# Redesigning a minibinder against RuvC

The surface covered by this binder lies in the C-terminal part of RuvC, the bacterial endonuclease that resolves Holliday junctions. It consists of an exposed helix face, the end of a neighbouring helix and the adjoining loops, and it mixes hydrophobic side chains with arginines and accessible backbone. An 87-residue minibinder was set against it. All structures and effects on binding described here were computed, and none was measured.

Target sequence: MFVLGIDPGLTTTGYAVVTAQEVAAIGVIRTQVGLPIPERLLEIYRDVTALIREHAPSVMAIERVFVNRNLQTAMSVVRASGTAMLAAAAAGIPVLEYTPSKVKAAVAGYGNATKGQVQRMVALRMGLAEVPSPPDAADALAVALCHLQEDGLRRRLP

Starting binder: DKEDRRRIKRVAKLFRKYFRSGRIRYRRLRRQYRRAKNGKERRRLRRQIRDTLRFRRNLVFHFLQFLRRILRRQRRRRRRRRRRRRR

The predicted pose of the binder on its target:
């Protein structure tokens, strides 16, 4: 039973396909910067669809978009996020969103952990030789681990 | 079993690295706390010290969990091999 973790972004979308014990796939989807936005979103849709076909994940875990400082950056992330969710829906798999603070709390033990702390804990928990690169891939893995931990807690609670 | 040894080696190396860097950070924060000039700075440093100790505890917890998973996997493999020989 695999979880597909997604760290959405228009230029770079991180992905990880995992169980509690192993990483089946991890990497990034890079879109061609010179293309119109709809064609770049189509690249994301196609690649996420291919990941779902290849690995048959039971769920997509995706980091919720947080508008912080830059509205244009947030809009790009929202577009990529919606495209990834559409691919999951088209394939009939459920989507669960996790806030950045929820991911940090689940992986590192507290909600205001640094990204570096989260990434180091991800490497340790999955038995990796080093922190995954680029950072977007490590972040996608963290989202997937967050789901695995939250799902395990739900199964144990009455 | 040779793959398990390589995996343990990798994870232990990461654990030692991160646990050592956490100790270094802890000691630095303690020095800063002793030199802090006002209550606001003291409260900030206290939170950072608490978070550093929590992260170090979580490193230990997850390293031990990793080792437990390896041991459980080895026991299941031995049981399956014994059952096949008896058949």
């Amino acid at each position: 039973m695999f979880v597909l973790g997604i760290d959405p972004g228009l230029t770079t979308t991180g992905y990880a396909v995992v169980t509690a014990q192993e990483v089946a796939a991890i990497g990034v989807i890079r879109t061609q910067v010179g293309l119109p936005i709809p064609e770049r979103l189509l690249e994301i849709y196609r690649d996420v669809t291919a990941l779902i076909r290849e690995h048959a994940p039971s769920v997509m875990a995706i980091e919720r978009v947080f508008v912080n400082r830059n509205l244009q950056t947030a809009m790009s992330v929202v577009r990529a996020s919606g495209t990834a969710m559409l691919a999951a829906a088209a394939a009939g798999i459920p989507v669960l969103e996790y806030t950045p603070s929820k991911v940090k709390a689940a992986v590192a033990g507290y909600g205001n952990a640094t990204k570096g702390q989260v990434q180091r804990m991800v490497a340790l928990r999955m038995g990796l030789a080093e922190v995954p690169s680029p950072p977007d891939a490590a972040d996608a893995l963290a989202v997937a681990l967050c789901h695995l931990q939250e799902d395990g807690l739900r199964r144990r609670l009455p | 079993d040779k793959e398990d040894r390589r995996r343990i080696k990798r994870v232990a190396k990461l654990f030692r690295k991160y646990f050592r860097s956490g100790r270094i950070r802890y000691r630095r924060l303690r020095r800063q706390y002793r030199r802090a000039k006002n209550g606001k700075e003291r409260r900030r440093l206290r939170r950072q010290i608490r978070d550093t100790l929590r992260f170090r505890r979580n490193l230990v917890f997850h390293f031990l969990q990793f080792l437990r998973r390896i041991l459980r996997r080895q026991r299941r493999r031995r049981r399956r091999r014994r059952r096949r020989r008896r058949r």

In the starting model, binder helix 1 lay along target residues R120, A123, L124, G127 and A129. Binder helix 2 ran past target residues A108, Y110, Q117, M121 and R125. Each round mutated the parent, meaning the best design up to that point, and was judged against it.

## Round 1: F15M

The mutation F15M, in binder helix 1, produced a predicted loss. The phenylalanine had only grazed target L124. Methionine settled against that leucine more fully, while the neighbouring binder residue L14 lost its own contact with it.

Methionine is hydrophobic like phenylalanine, but it is flexible and lacks a broad, flat ring. One possible reading is that the ring helped to organize the surrounding side chains. The starting design remained the parent.

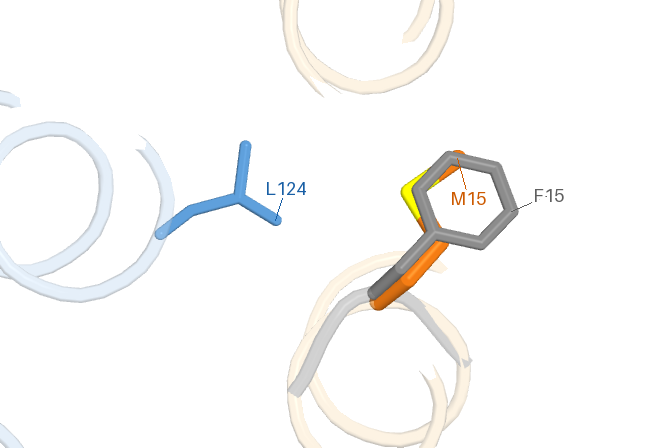
F15M beside target L124, with the old side chain in gray, the new one in orange and the target in blue. Here and below, any dashes link polar atoms that lie close in one sampled model; the text counts only contacts that most of the models share.

## Round 2: N58L

With N58L, in helix 2, predicted affinity was higher. The asparagine had formed a hydrogen bond to the backbone of target A108. Leucine gave up that bond and made nonpolar contact with both A108 and target M121.

Nearby, binder F55 now reached A108, and binder L59 reached target L124. Binder R69 exchanged its hydrogen bond to the target R125 backbone for contact with target Q21, and binder R54 drew away from target Y110.

An interfacial hydrogen bond largely replaces bonds to water, so its net value can be small. Covering an alanine and a methionine with a hydrophobic side chain was probably worth more here. N58L was carried forward.

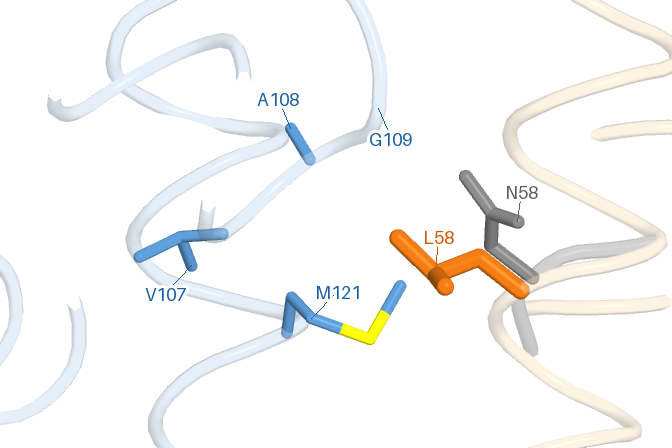
N58L with target residues V107, A108, G109 and M121.

## Round 3: R7N+F15Y

The helix 1 pair R7N+F15Y scored below the parent. Binder R7 had had no stable partner on the target, and asparagine only brushed target G127. Tyrosine at position 15 sat more firmly against target L124 than phenylalanine had.

On helix 2, H62 gained contact with L124, F66 met G127, and R69 recovered its bond to the target R125 backbone. These added contacts did not account for the loss, and this round alone could not assign it to either mutation. Neither was kept.

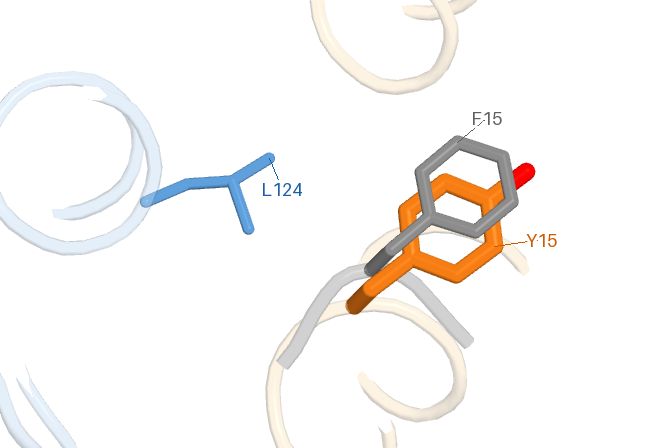
F15Y next to target L124.

## Round 4: G22E

G22E left predicted affinity essentially unchanged. The glycine, in helix 1, had made no lasting contact with the target. Glutamate reached across to form a hydrogen bond with target Q117 and a salt bridge with target R120.

Such pairs look attractive in a structure, but charged groups pay to shed water and to hold their side chains still. Those costs may have cancelled the benefit. The parent kept G22.

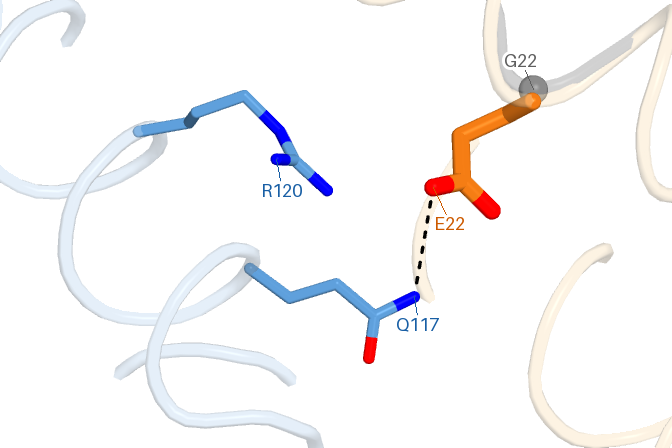
G22E with target residues Q117 and R120.

## Round 5: F15Y

F15Y on its own made the binder less likely to bind, by the model. Both the old ring and the new one made only glancing contact with target L124, so the interface offered no clear explanation.

Tyrosine differs from phenylalanine by a hydroxyl group, which may have been poorly accommodated among hydrophobic neighbours. This mutation could have been enough to explain round 3, although the effect of R7N remained unknown. F15 stayed.

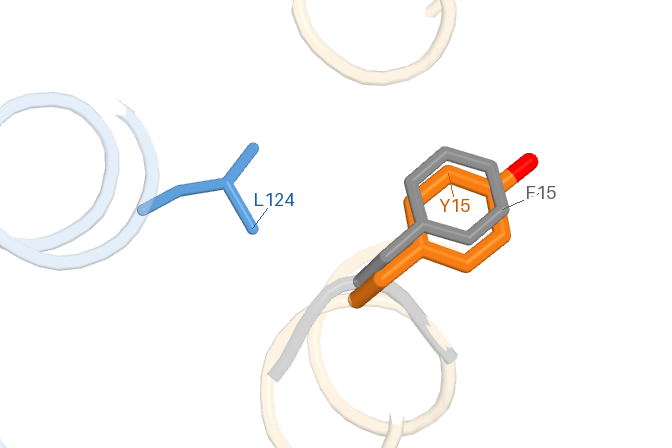
The single mutation F15Y and target L124.

## Round 6: F15V

For F15V, the result was a large predicted loss. Valine made closer contact with target L124 than phenylalanine had. Binder H62 also gained contact with L124, binder F66 reached target G127, and binder R69 left target Q21 to bond with the R125 backbone.

Methionine, tyrosine and valine had now all scored below phenylalanine, whether or not they sat closer to L124. A reasonable inference is that F15 supported the binder's own packing, a role that target contacts would not reveal. Valine, which is much smaller and less favourable in a helix, would fill that role worst. It was discarded.

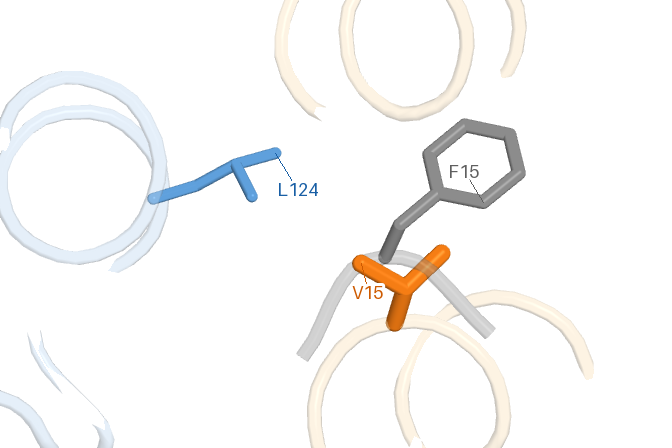
F15V alongside target L124.

## Round 7: H62K

H62K, in helix 2, scored far below the parent. The histidine had rested against target M121 and R125. Lysine touched the same residues but brought a positive charge close to that of R125. Binder L59 also lost target L124 and binder R69 lost target Q21, while binder F15 moved closer to L124.

Histidine is mostly uncharged at neutral pH, so it can lie beside an arginine at little cost. Repulsion between lysine and R125 was a likely contributor to the predicted loss. H62 was retained.

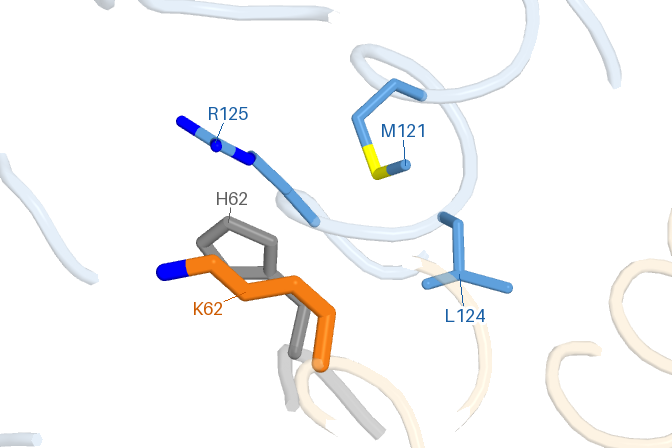
H62K with target residues M121, L124 and R125.

## Round 8: F55K

After F55K, the binder was much less likely to bind, by the model. The phenylalanine, in helix 2, had lain against target A108, Q117 and M121. With lysine in its place, the complex could not be modelled with confidence, so no new contacts could be described.

The mutation removed a broad nonpolar surface and introduced a charge at a largely uncharged patch. The result suggested that position 55 anchored the interface, and the parent stood.

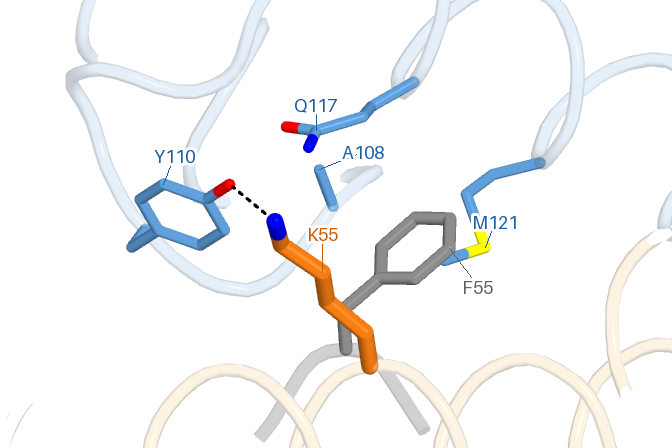
F55K with target residues A108, Y110, Q117 and M121.

## Round 9: D51E

D51E made no appreciable difference to predicted affinity. Aspartate at this helix 2 position had touched Y110 in a target loop, and glutamate did the same. The extra methylene group preserved the charge and found no new partner, which suggested some tolerance for side-chain length at this edge of the site. D51 remained in the parent.

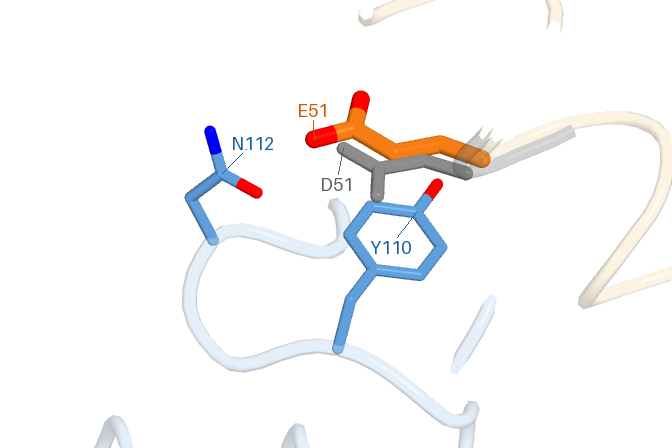
D51E with target residues Y110 and N112.

## Round 10: F55Y

F55Y brought a predicted gain. Tyrosine preserved the ring's contacts with target A108, Q117 and M121, and it added a hydrogen bond to the Q117 backbone. Elsewhere, binder F15 settled against target L124, and binder R69 regained its bond to the target R125 backbone.

The same substitution had given a predicted loss at position 15, where the hydroxyl found no partner on the target. Here it had one. Together with F55K, this suggested that the patch favoured an aromatic ring and accepted a polar tip that could be paired. The new parent carried N58L+F55Y.

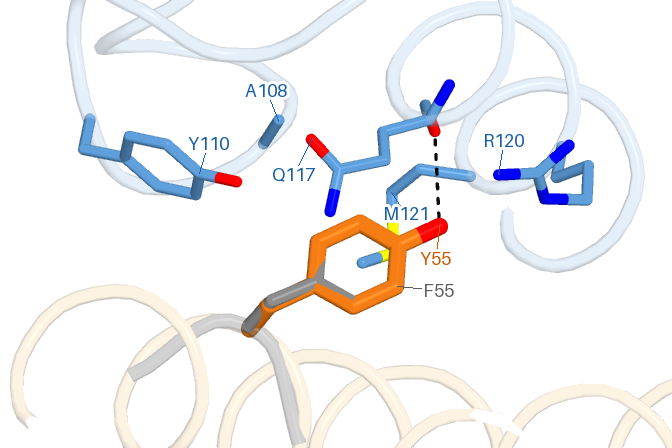
F55Y with target residues A108, Y110, Q117, R120 and M121.

## Round 11: F15V+H62E

Predicted affinity was far lower with F15V+H62E. Valine, like phenylalanine in this parent, contacted target L124. Binder H62 had been touching only target R125, whereas glutamate formed a salt bridge with that arginine and also met target M121 and L124. Binder R7 gained a hydrogen bond to the target G127 backbone, and binder L59 lost contact with L124.

F15V alone had already caused a large predicted loss in an earlier parent, so it may have dominated here too. The salt bridge did not rescue the pair, but whether H62E would help by itself was left open. Both mutations were dropped.

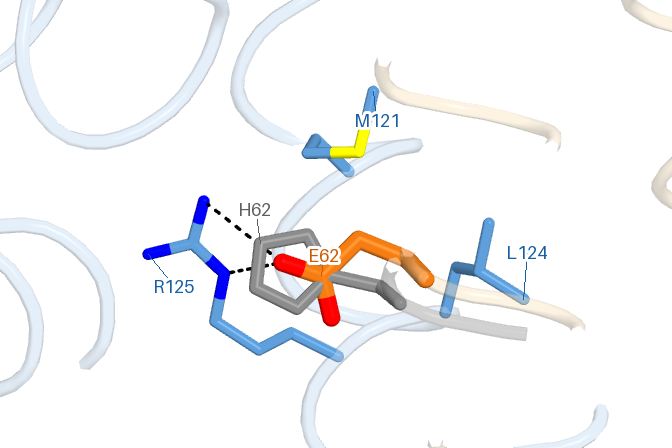
H62E with target residues M121, L124 and R125.

## Round 12: L58I

L58I scored below the parent. Leucine had spanned target A108 and M121, whereas isoleucine touched only M121.

The two residues are isomers of similar hydrophobicity, which pointed to shape as the cause. Isoleucine branches next to the backbone, while leucine branches one carbon farther out, apparently where it could reach A108. L58 was kept.

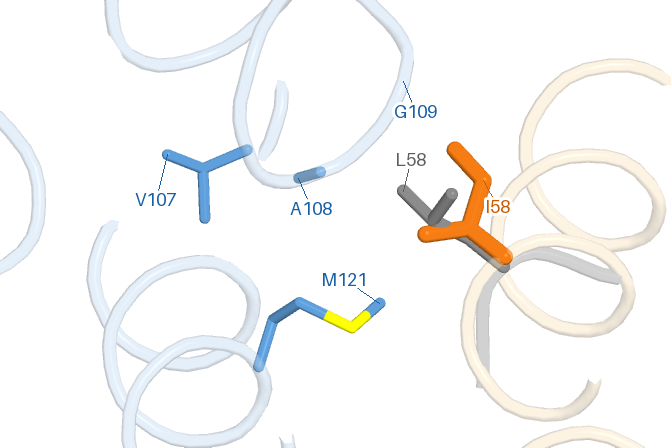
L58I with target residues V107, A108, G109 and M121.

## Round 13: R10D+Y18F

R10D+Y18F, both in helix 1, made the binder more likely to bind, by the model. Binder R10 had only skimmed target A129 in this parent, and aspartate made firmer contact there. Phenylalanine at position 18 lay against target R120, as tyrosine had. In addition, binder R7 formed a hydrogen bond to the target G127 backbone, and binder L14 reached target E130.

Aspartate may have eased repulsion within a strongly cationic helix, or between that helix and the target's arginines. Removing the tyrosine hydroxyl may have spared the cost of partly burying a polar group. Neither mutation was tested alone, so the predicted gain belonged to the pair, and both entered the parent.

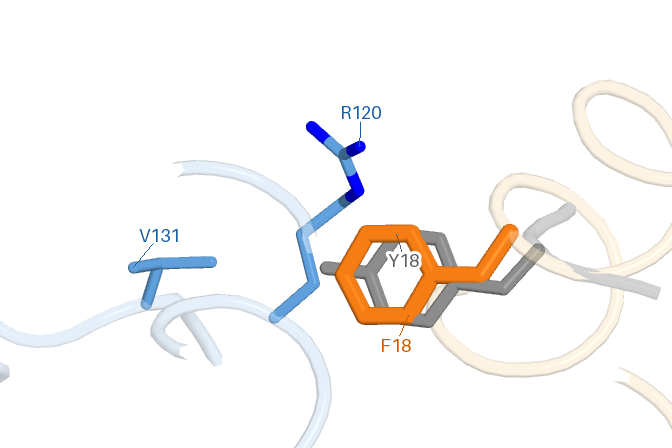
Y18F with target residues R120 and V131.

## Round 14: R30K

With R30K, the design scored about level with the parent. Neither arginine nor lysine at this helix 1 position made persistent contact with the target. A swap that conserves charge away from the interface would be expected to matter little, and R30 was left in place.

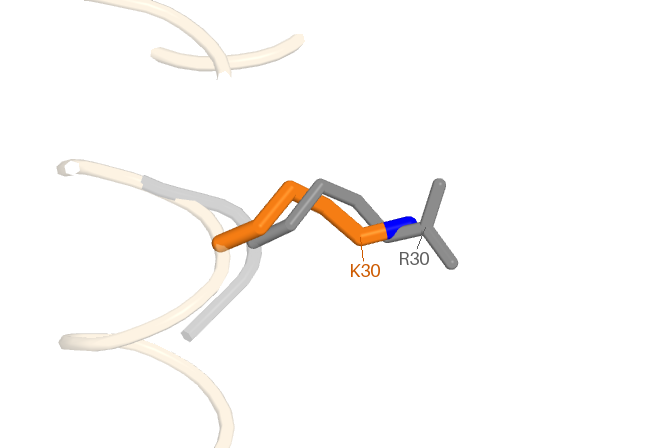
R30K, with no target residue near enough to be drawn.

## Round 15: L58Q

L58Q lowered predicted affinity. Glutamine kept leucine's contact with target M121 but lost the one with target A108, and it did not restore the backbone hydrogen bond of the original asparagine.

Leucine had thus scored above asparagine, isoleucine and glutamine. It alone lay against both A108 and M121, which suggested that the site needed both nonpolar character and a matching shape. The parent was unchanged.

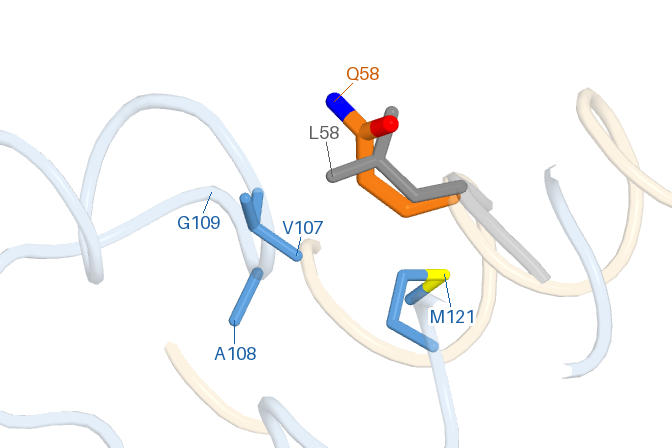
L58Q with target residues V107, A108, G109 and M121.

## The best design

The best design was the parent established in round 13, carrying R10D+Y18F+F55Y+N58L. It scored far above the starting binder, and its interface was modelled with confidence.

Final binder: DKEDRRRIKDVAKLFRKFFRSGRIRYRRLRRQYRRAKNGKERRRLRRQIRDTLRYRRLLVFHFLQFLRRILRRQRRRRRRRRRRRRR

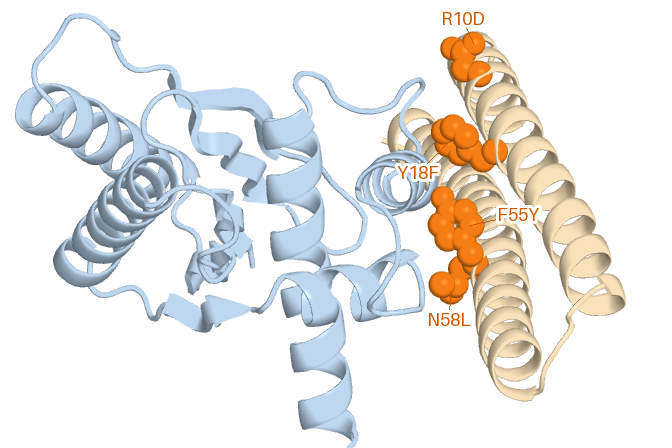
The final complex, with the target in pale blue, the binder in pale orange and the side chains that differ from the start as orange spheres.

## What the predictions favoured on RuvC

The core of the modelled interface was binder helix 2 over target A108, Q117 and M121. The predictions favoured an aromatic ring at binder position 55, with tyrosine best for its apparent ability to bond to the Q117 backbone, and leucine at 58 to span A108 and M121. Binder L59 extended this hydrophobic surface to target L124, and H62 suited the spot beside target R125 better than lysine did.

On binder helix 1, the predictions favoured phenylalanine at 15, next to target L124, over every replacement tried. D10 and F18 were favoured as a pair, facing target A129 and R120 respectively. At the rim, binder R7, R54 and R69 formed hydrogen bonds to the backbone of target G127, G109 and R125, though their individual contributions were not isolated.

The changes to avoid, by the model, were lysine at binder position 55 or 62, a polar or β-branched residue at 58, and replacement of F15, above all by valine. A new salt bridge from position 22 and conservative swaps at 30 and 51 offered no clear predicted gain. Overall, the predictions favoured well-fitted hydrophobic side chains across the centre of the site, with polar groups there only where packing was preserved and a partner was available.